The target was the transcriptional repressor NrdR from Acinetobacter baumannii.

Target sequence: MHCPFCNAADSKVIDSRLAAEGCQIRRRRECVSCGERFTTFESYEVVMPRVIKSNGKNEPFDEAKLRRSLMHALQKRPVTQEQIETVLSDIQLQIRRLGERDVKSRTIGEIVMQSLFALDHVAYVRFASVYQDFQDVEAFRRQIEQMQQREH

Starting minibinder sequence: NRKKRLAKKIKKFIKEVREEIPKANKAELELLKIVLEALDTALYIDKHGLRLDADDDEPDDDYEENQRNYKKYLKQVDELLDEVNELLRQQ

Backbone model:
Amino acid sequence: MHCPFCNAADSKVIDSRLAAEGCQIRRRRECVSCGERFTTFESYEVVMPRVIKSNGKNEPFDEAKLRRSLMHALQKRPVTQEQIETVLSDIQLQIRRLGERDVKSRTIGEIVMQSLFALDHVAYVRFASVYQDFQDVEAFRRQIEQMQQREH
Amino acid sequence: NRKKRLAKKIKKFIKEVREEIPKANKAELELLKIVLEALDTALYIDKHGLRLDADDDEPDDDYEENQRNYKKYLKQVDELLDEVNELLRQQ
């Protein structure tokens, strides 16, 4: 880590603490050359599988894309931000537990829909509707009625 | 392409909902609200390229026209949602 004050190559760690609910290590550093002190943050990077799209292309997993679509499906639903973050983490864990280097986007979609069904049935219908190419009102009505009959 | 093919389906969907609202009882209005919210989500996700199976690098020759159409559809859906919510509040 280059010193932000004198650009020297080396610093020493003088303090380390867990931060961000255990997800980061906050380190206090001192430059070995100029003696200036600065703070760094260390986070883990979990390797998600790559995603095989419907056209056969292989792309990196895009958590932000998943998050935005999920957040919109849950808009105005009686779920907390904490529940949303928990579901998002659980979805990513399930994808990782598949043990595959490459995962079909369809499989990811099924995991997301299963998680939404458990969380909020309306959000499940909203999310699923994207892949039904804007079916008609009657098709959506039947889907909603079927879900309500199977609530156990 | 897919977006042009769907334009007629989206317009028909919005028209069907608009025609059903004045005929709907409370239970039917609650169902139409869920339907409209599902359509809103589908339009938003499609507009912003958020489909999980979408190719992020795929070209869209009619991007600006498609964006204008999505904006129009979302506005119409929002207006219908406002109407349904007002009718439900009156009940």
């Amino acid at each position: 880590m280059h010193c932000p004050f004198c650009n020297a190559a080396d610093s020493k760690v003088i303090d380390s603490r867990l931060a961000a609910e255990g997800c980061q290590i906050r380190r206090r550093r001192e430059c070995v050359s100029c003696g200036e002190r600065f703070t760094t943050f260390e986070s883990y990077e979990v390797v998600m599988p790559r995603v095989i799209k419907s056209n056969g292309k292989n792309e990196p997993f895009d958590e932000a894309k998943l998050r935005r679509s999920l957040m919109h499906a849950l808009q105005k639903r009686p779920v907390t931000q904490e529940q949303i973050e928990t579901v998002l983490s659980d979805i990513q864990l399930q994808i990782r537990r598949l043990g595959e280097r490459d995962v079909k986007s369809r499989t990811i979609g099924e995991i997301v829909m299963q998680s939404l069904f458990a969380l909020d049935h309306v959000a499940y219908v909203r999310f699923a509707s994207v892949y039904q190419d804007f079916q008609d009102v009657e098709a959506f009505r039947r889907q909603i009625e079927q879900m309500q009959q199977r609530e156990h | 392409n897919r977006k042009k093919r769907l334009a007629k389906k989206i317009k028909k969907f919005i028209k069907e909902v608009r025609e059903e609202i004045p005929k709907a009882n409370k239970a039917e209005l609650e169902l139409l609200k869920i339907v409209l919210e599902a359509l809103d989500t589908a339009l938003y996700i499609d507009k912003h390229g958020l489909r999980l199976d979408a190719d992020d690098d795929e070209p869209d020759d009619d991007y600006e026209e498609n964006q204008r159409n999505y904006k129009k559809y979302l506005k119409q859906v929002d207006e219908l949602l406002d109407e349904v919510n007002e009718l439900l509040r009156q009940q």

All structures and changes in binding described here were computed, and none was measured.

Judged against the starting design, a candidate combining Val35 to Ile, Ala38 to Lys, Tyr44 to Leu and Leu50 to Val showed greatly diminished predicted binding. In the binder's second helix, Val35 had rested on target Val137 and Phe140, Ala38 on Arg126, and Tyr44 on His72, while loop residue Leu50 met target Lys65 and Arg68. The candidate could not be placed reliably. A long, positive lysine facing Arg126 was a plausible cause, although no mutation was tested alone.

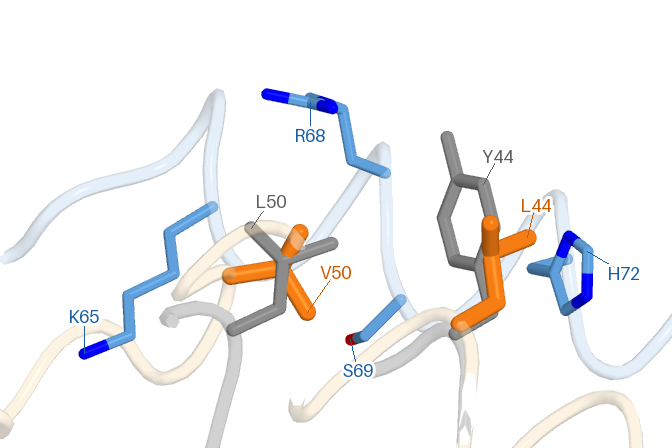
Leu50 to Val and Tyr44 to Leu are overlaid on the earlier pose near target Lys65, Arg68 and His72, with old side chains gray, new ones orange and target residues blue. Throughout, dashed lines are the polar contacts of just the one model drawn; the description keeps to bonds found in a majority of the models.

The substitutions Glu16 to Ala, Leu43 to Glu, Asp53 to Ser and Asp55 to Glu together reduced predicted affinity. Binder Leu43 had touched target Phe134, while in the loop Asp53 lay against target Tyr131 and Asp55 formed a salt bridge with target Lys57. No dependable complex emerged, so charge beside an aromatic ring and a disturbed loop both remained possible explanations.

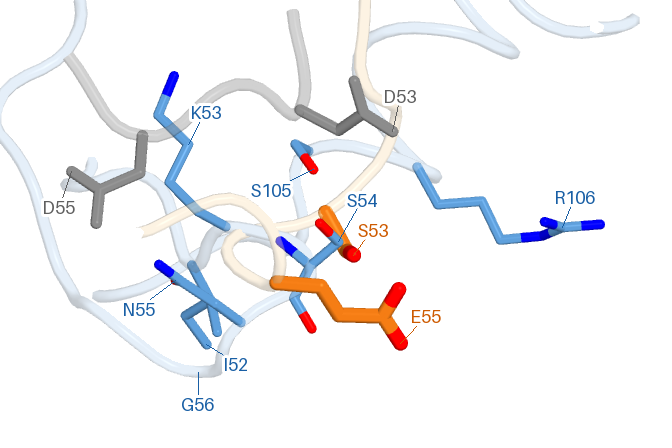
Asp53 to Ser and Asp55 to Glu are overlaid on the earlier pose near target Lys53, Ser54 and Asn55.

The computed verdict on Thr41 to Ile was sharply reduced binding. This second-helix threonine had nestled among target His72, Ala73 and Arg126, and the candidate found no convincing position. Isoleucine adds bulk and removes a hydroxyl, either of which could have been costly in a partly polar site.

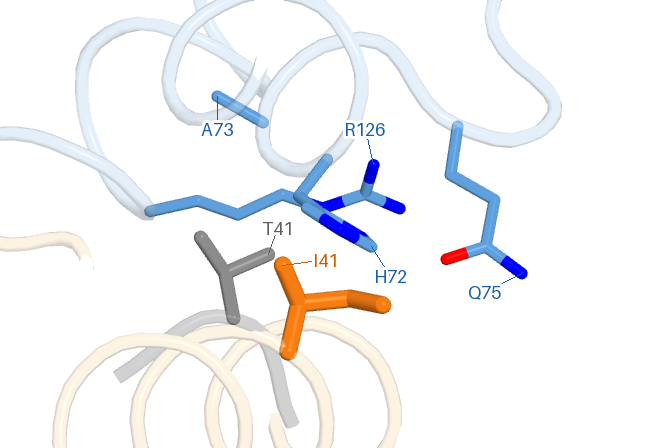
Thr41 to Ile is shown with target His72, Ala73, Gln75 and Arg126.

Scoring Asp56 to Lys suggested essentially unchanged predicted binding. The loop aspartate had paired with target Lys65 but also sat near the like charges of Glu59 and Asp62. With lysine, both the salt bridge and the repulsion disappeared, and a backbone hydrogen bond to Glu59 formed. The effects may have cancelled, and the mutation was not kept.

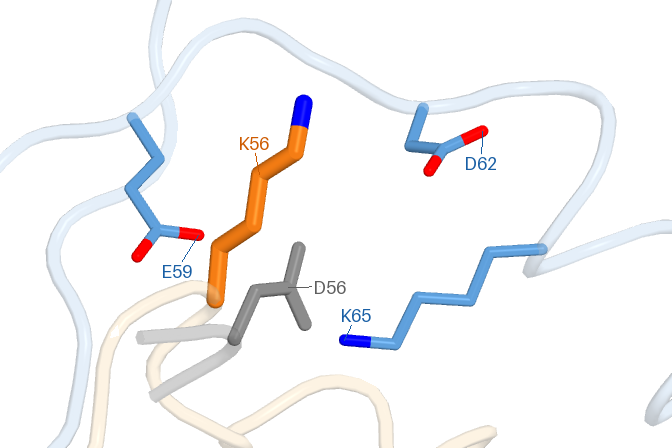
Asp56 to Lys is shown with target Glu59, Asp62 and Lys65.

When Leu43 to Pro was introduced, modelled binding stayed about the same. This second-helix position lost its contact with target Phe134 and the binder shifted. Its Lys9 replaced Arg2 as the partner of target Asp133, and its Glu37 gained a salt bridge to target Arg77. Proline usually strains a helix, but the new contacts may have compensated.

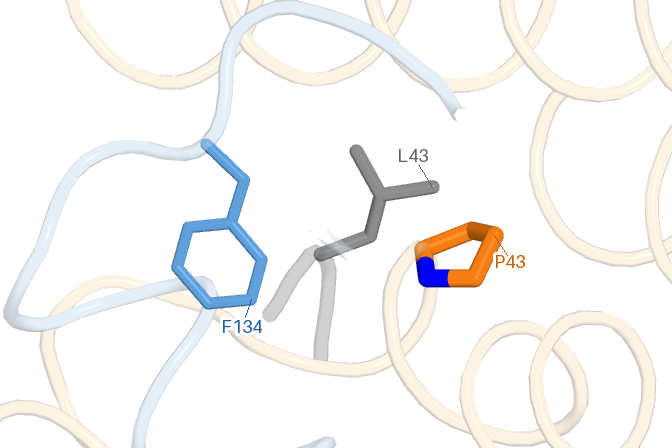
Leu43 to Pro is shown with target Phe134.

Carrying Leu6 to Val, the binder was expected to attach about as firmly as before. In the first helix, leucine had reached target Asp133 and Phe134, whereas the shorter valine reached only Phe134. The extra reach appeared dispensable.

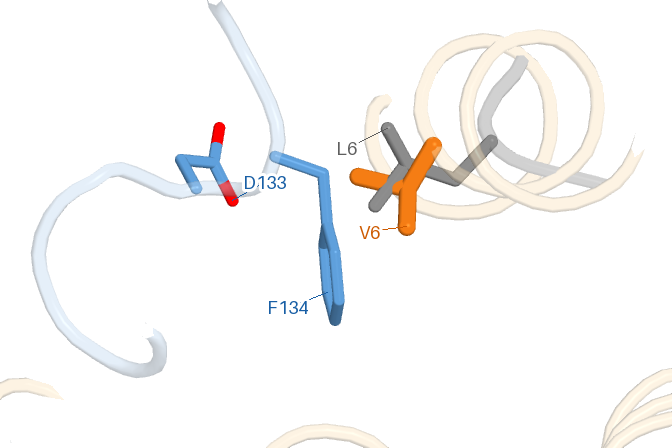
Leu6 to Val is shown with target Asp133 and Phe134.

Compared with the best design so far, still the starting sequence, Glu16 to Lys conferred no appreciable change in predicted binding. The first-helix glutamate had only grazed target Asp136 and Val137. Lysine settled against Val137, but binder Ile10 and Leu43 lost contact with target Phe134, perhaps offsetting the gain.

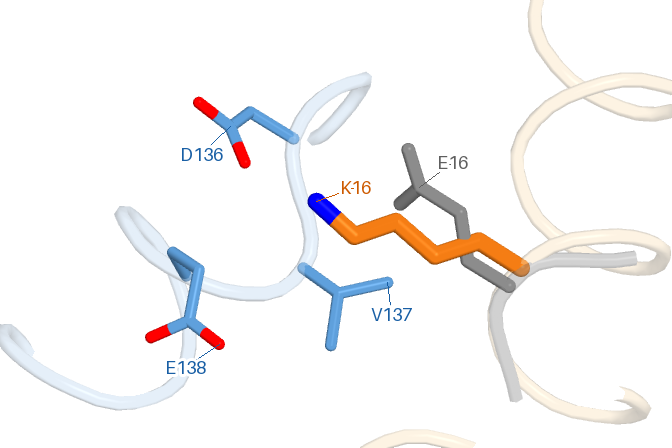
Glu16 to Lys is shown with target Asp136, Val137 and Glu138.

The Thr41 to Val substitution reduced predicted affinity. Valine closely matches threonine in shape and might have fitted among target His72, Ala73 and Arg126, yet no reliable arrangement was found. The two mutations at this position suggested that the hydroxyl mattered, although it made no hydrogen bond to the target in the starting model, and that isoleucine's bulk added a further penalty.

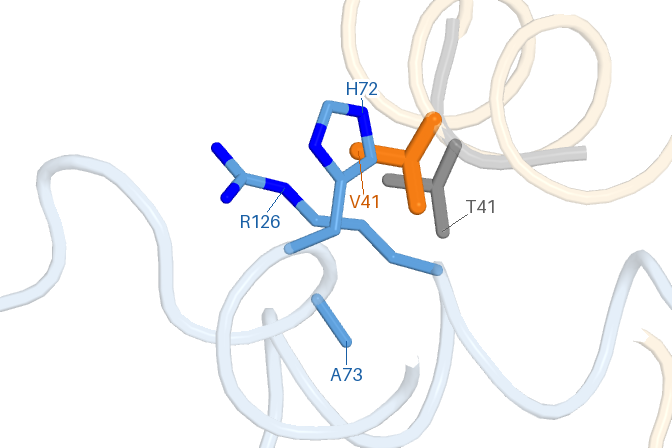
Thr41 to Val is shown with target His72, Ala73 and Arg126.

For Lys9 to Arg, the modelled verdict was roughly unchanged binding. The first-helix lysine had lain at the fringe of target Asp133 and Phe134, and arginine added a hydrogen bond to the Asp133 backbone. Such a bond competes with water, which may explain why it brought no clear benefit.

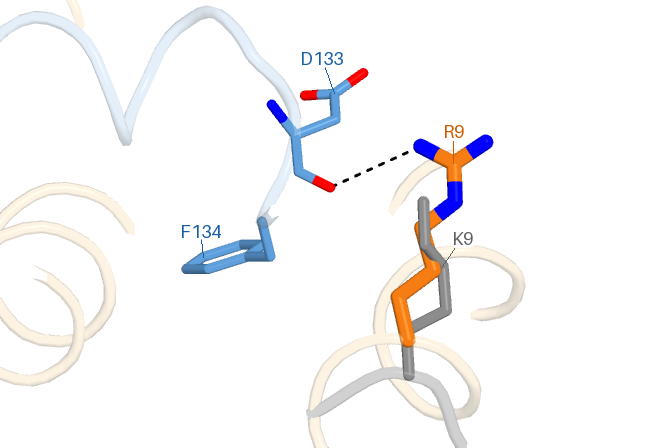
Lys9 to Arg is shown with target Asp133 and Phe134.

Assessing Glu16 to Leu, Leu31 to Tyr, His48 to Tyr and Ala54 to Asp together suggested little change in predicted binding. In the second helix, Tyr31 kept leucine's contact with target Ile144 but exchanged Arg141 for Gln143, and Tyr48 leaned on target Arg68, which histidine had only brushed. Binder Leu16 remained peripheral, and position 54 lost its backbone hydrogen bond to target Lys53. Gains and losses seemed to balance.

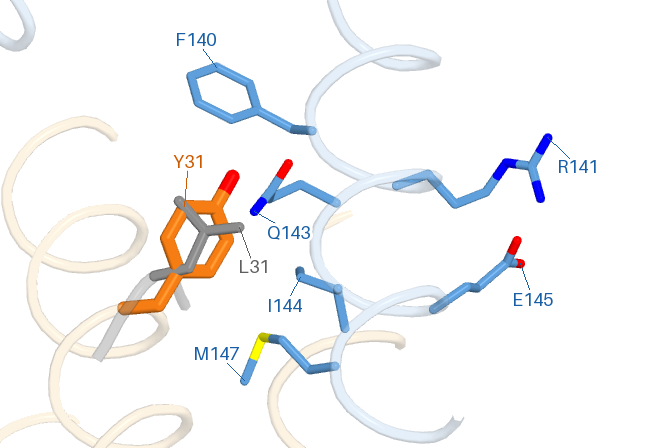
Leu31 to Tyr is shown with target Phe140, Arg141, Gln143 and Ile144.

When Arg2 to Asn, Val17 to Trp, Gly49 to Trp and Asp53 to Ser were introduced, computed binding weakened greatly. Binder Arg2 had formed a salt bridge with target Asp133, while Val17 and Gly49 had scarcely met target Val137 and Lys65, respectively. Two large indole rings might have crowded the interface or distorted the binder, and serine might have loosened the contact with target Tyr131. Without a trustworthy complex, the cause stayed unresolved.

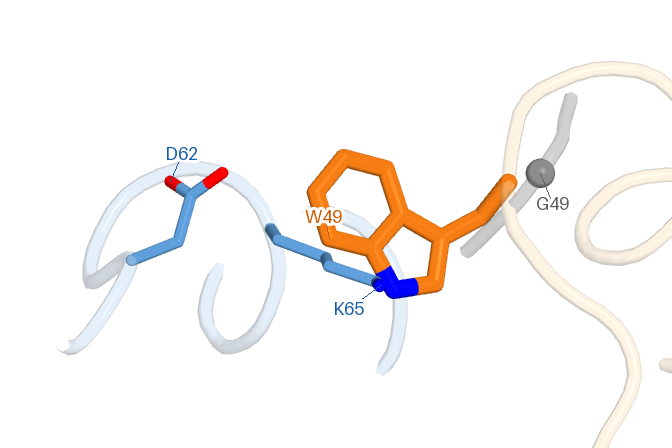
Gly49 to Trp is overlaid on the earlier pose near target Asp62 and Lys65.

Carrying Phe13 to Tyr, Leu31 to Trp, Gly49 to Trp and Asp53 to Ser, the binder was predicted to attach less firmly. Its Phe13 had covered target Gln135, Asp136, Val137 and Phe140, and its Leu31 had met Arg141 and Ile144. The new contacts were uncertain. Every candidate containing Trp49 or Ser53 had lost ground, which cast suspicion on these loop mutations without isolating either.

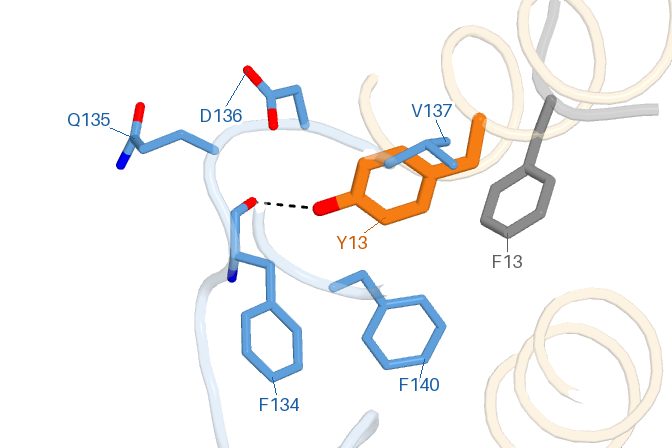
Phe13 to Tyr is shown with target Gln135, Asp136, Val137 and Phe140.

Judged against the starting design, Phe13 to Gln conferred greatly improved predicted binding, and this candidate became the best design so far. The first-helix phenylalanine had lain partly across a target loop to which its ring could offer no conventional hydrogen bond. Glutamine kept contact with target Gln135 and hydrogen-bonded to the backbone of Phe134 and Gln135. Binder Leu31 now reached target Val137 and Phe140, previously touched by the ring, and binder Lys9 took over the Asp133 salt bridge from Arg2. The amide probably suited the polar loop better while leaving room for the second helix to cover the hydrophobic patch.

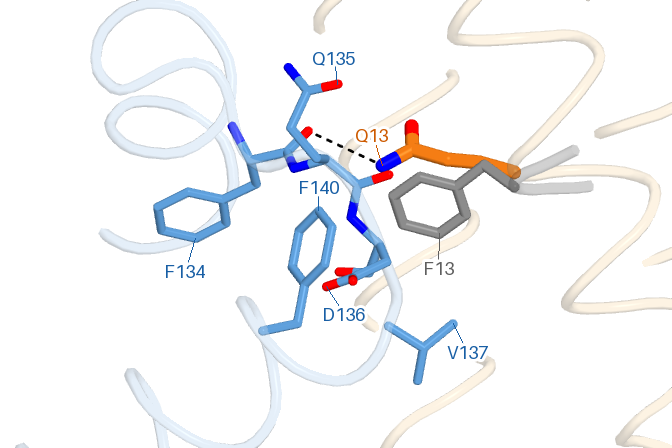
Phe13 to Gln is shown with target Phe134, Gln135, Val137 and Phe140.

The Asp55 to Pro substitution enhanced predicted affinity and was carried forward with Gln13. Aspartate had hydrogen-bonded to target Asn55 and paired with Lys57, but lay near the negative Glu59. Proline instead rested against target Lys53 and Asn55. Binder Asp57 inherited both the Lys57 salt bridge and the proximity to Glu59, while binder Asp56 lost its bridge to target Lys65. Removing one charge from a very acidic binder loop may have helped, as may stiffening it.

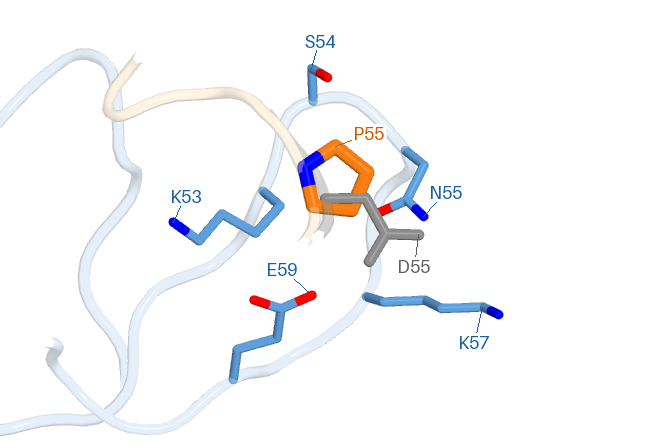
Asp55 to Pro is shown with target Lys53, Asn55, Lys57 and Glu59.

The computed verdict on Leu31 to Phe was essentially unchanged binding, and the candidate was set aside. Leucine already touched target Val137, Phe140 and Arg141. Phenylalanine kept these contacts and extended to Ile144, while binder Leu32 lost touch with Val137. Either side chain apparently covered the patch adequately.

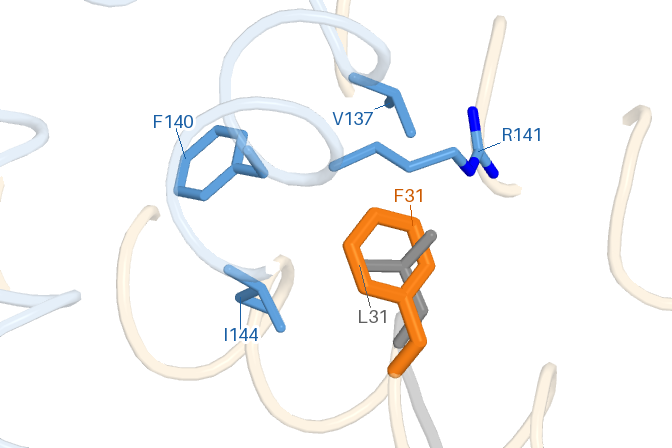
Leu31 to Phe is shown with target Val137, Phe140, Arg141 and Ile144.

Scoring Leu31 to Phe, Tyr44 to Lys, Ala54 to Val and Pro55 to Gln together suggested better predicted binding than the best design so far, and all four were kept. Binder Phe31 again reached target Ile144, Lys44 lay against target His72 as tyrosine had, and Val54 preserved the backbone hydrogen bond that alanine by then made to target Lys65. Binder Gln55 gave up proline's contact with target Lys53, but restored the hydrogen bond to Asn55 and the contact with Lys57 without aspartate's charge. Binder Thr41 gained a hydrogen bond to the His72 backbone, while binder Asp40 lost its bond to that residue.

No single mutation could be credited. Phe31 alone had been neutral, so the gain presumably involved the others or their combination. Proline's rigidity, at least, was not required in this setting.

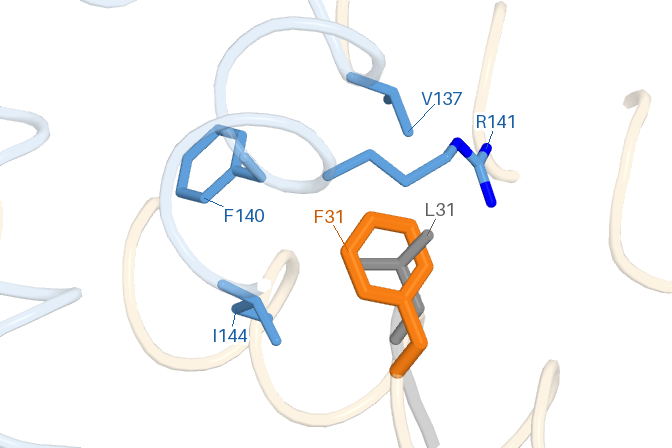
Leu31 to Phe, one of this candidate's mutations, is shown with target Val137, Phe140, Arg141 and Ile144.

This candidate was the best overall, with a confidently modelled interface and far better predicted binding than the start. It differed from the start by Phe13 to Gln, Leu31 to Phe, Tyr44 to Lys, Ala54 to Val and Asp55 to Gln.

Final sequence: NRKKRLAKKIKKQIKEVREEIPKANKAELEFLKIVLEALDTALKIDKHGLRLDVQDDEPDDDYEENQRNYKKYLKQVDELLDEVNELLRQQ

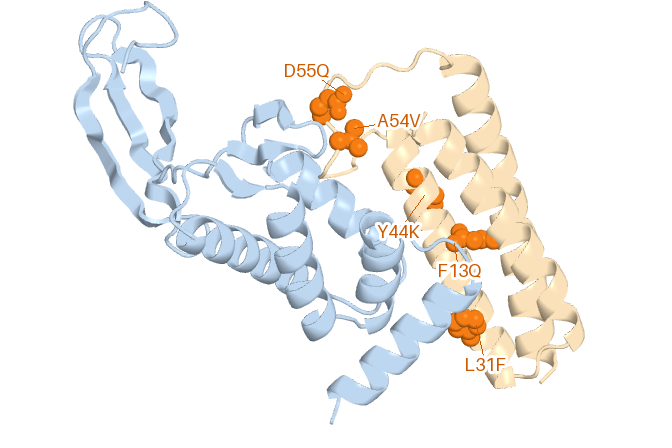
The final complex is shown with the target pale blue, the binder pale orange and the side chains that differ from the start as orange spheres.

Against NrdR, the predictions favored glutamine at binder position 13, where an amide could bond to the target backbone around Phe134. They favored hydrophobic cover for target Val137, Phe140 and Ile144, supplied by leucine or phenylalanine at binder position 31 together with Ile34 and Val35. Small, polar Thr41 suited the site among target His72, Ala73 and Arg126. The binder loop from Leu50 to Asp53 supplied backbone hydrogen bonds and packing around target Lys65 and Tyr131, and the best candidates carried uncharged proline or glutamine at position 55. Salt bridges from binder Lys9, Glu20 and Glu37 to target Asp133, Arg141 and Arg126, respectively, accompanied these contacts.

The predictions argued most directly against replacing Thr41 with valine or isoleucine. Lysine at binder position 38, tryptophan at 49 and serine at 53 also appeared best avoided, although that evidence came only from combined mutations.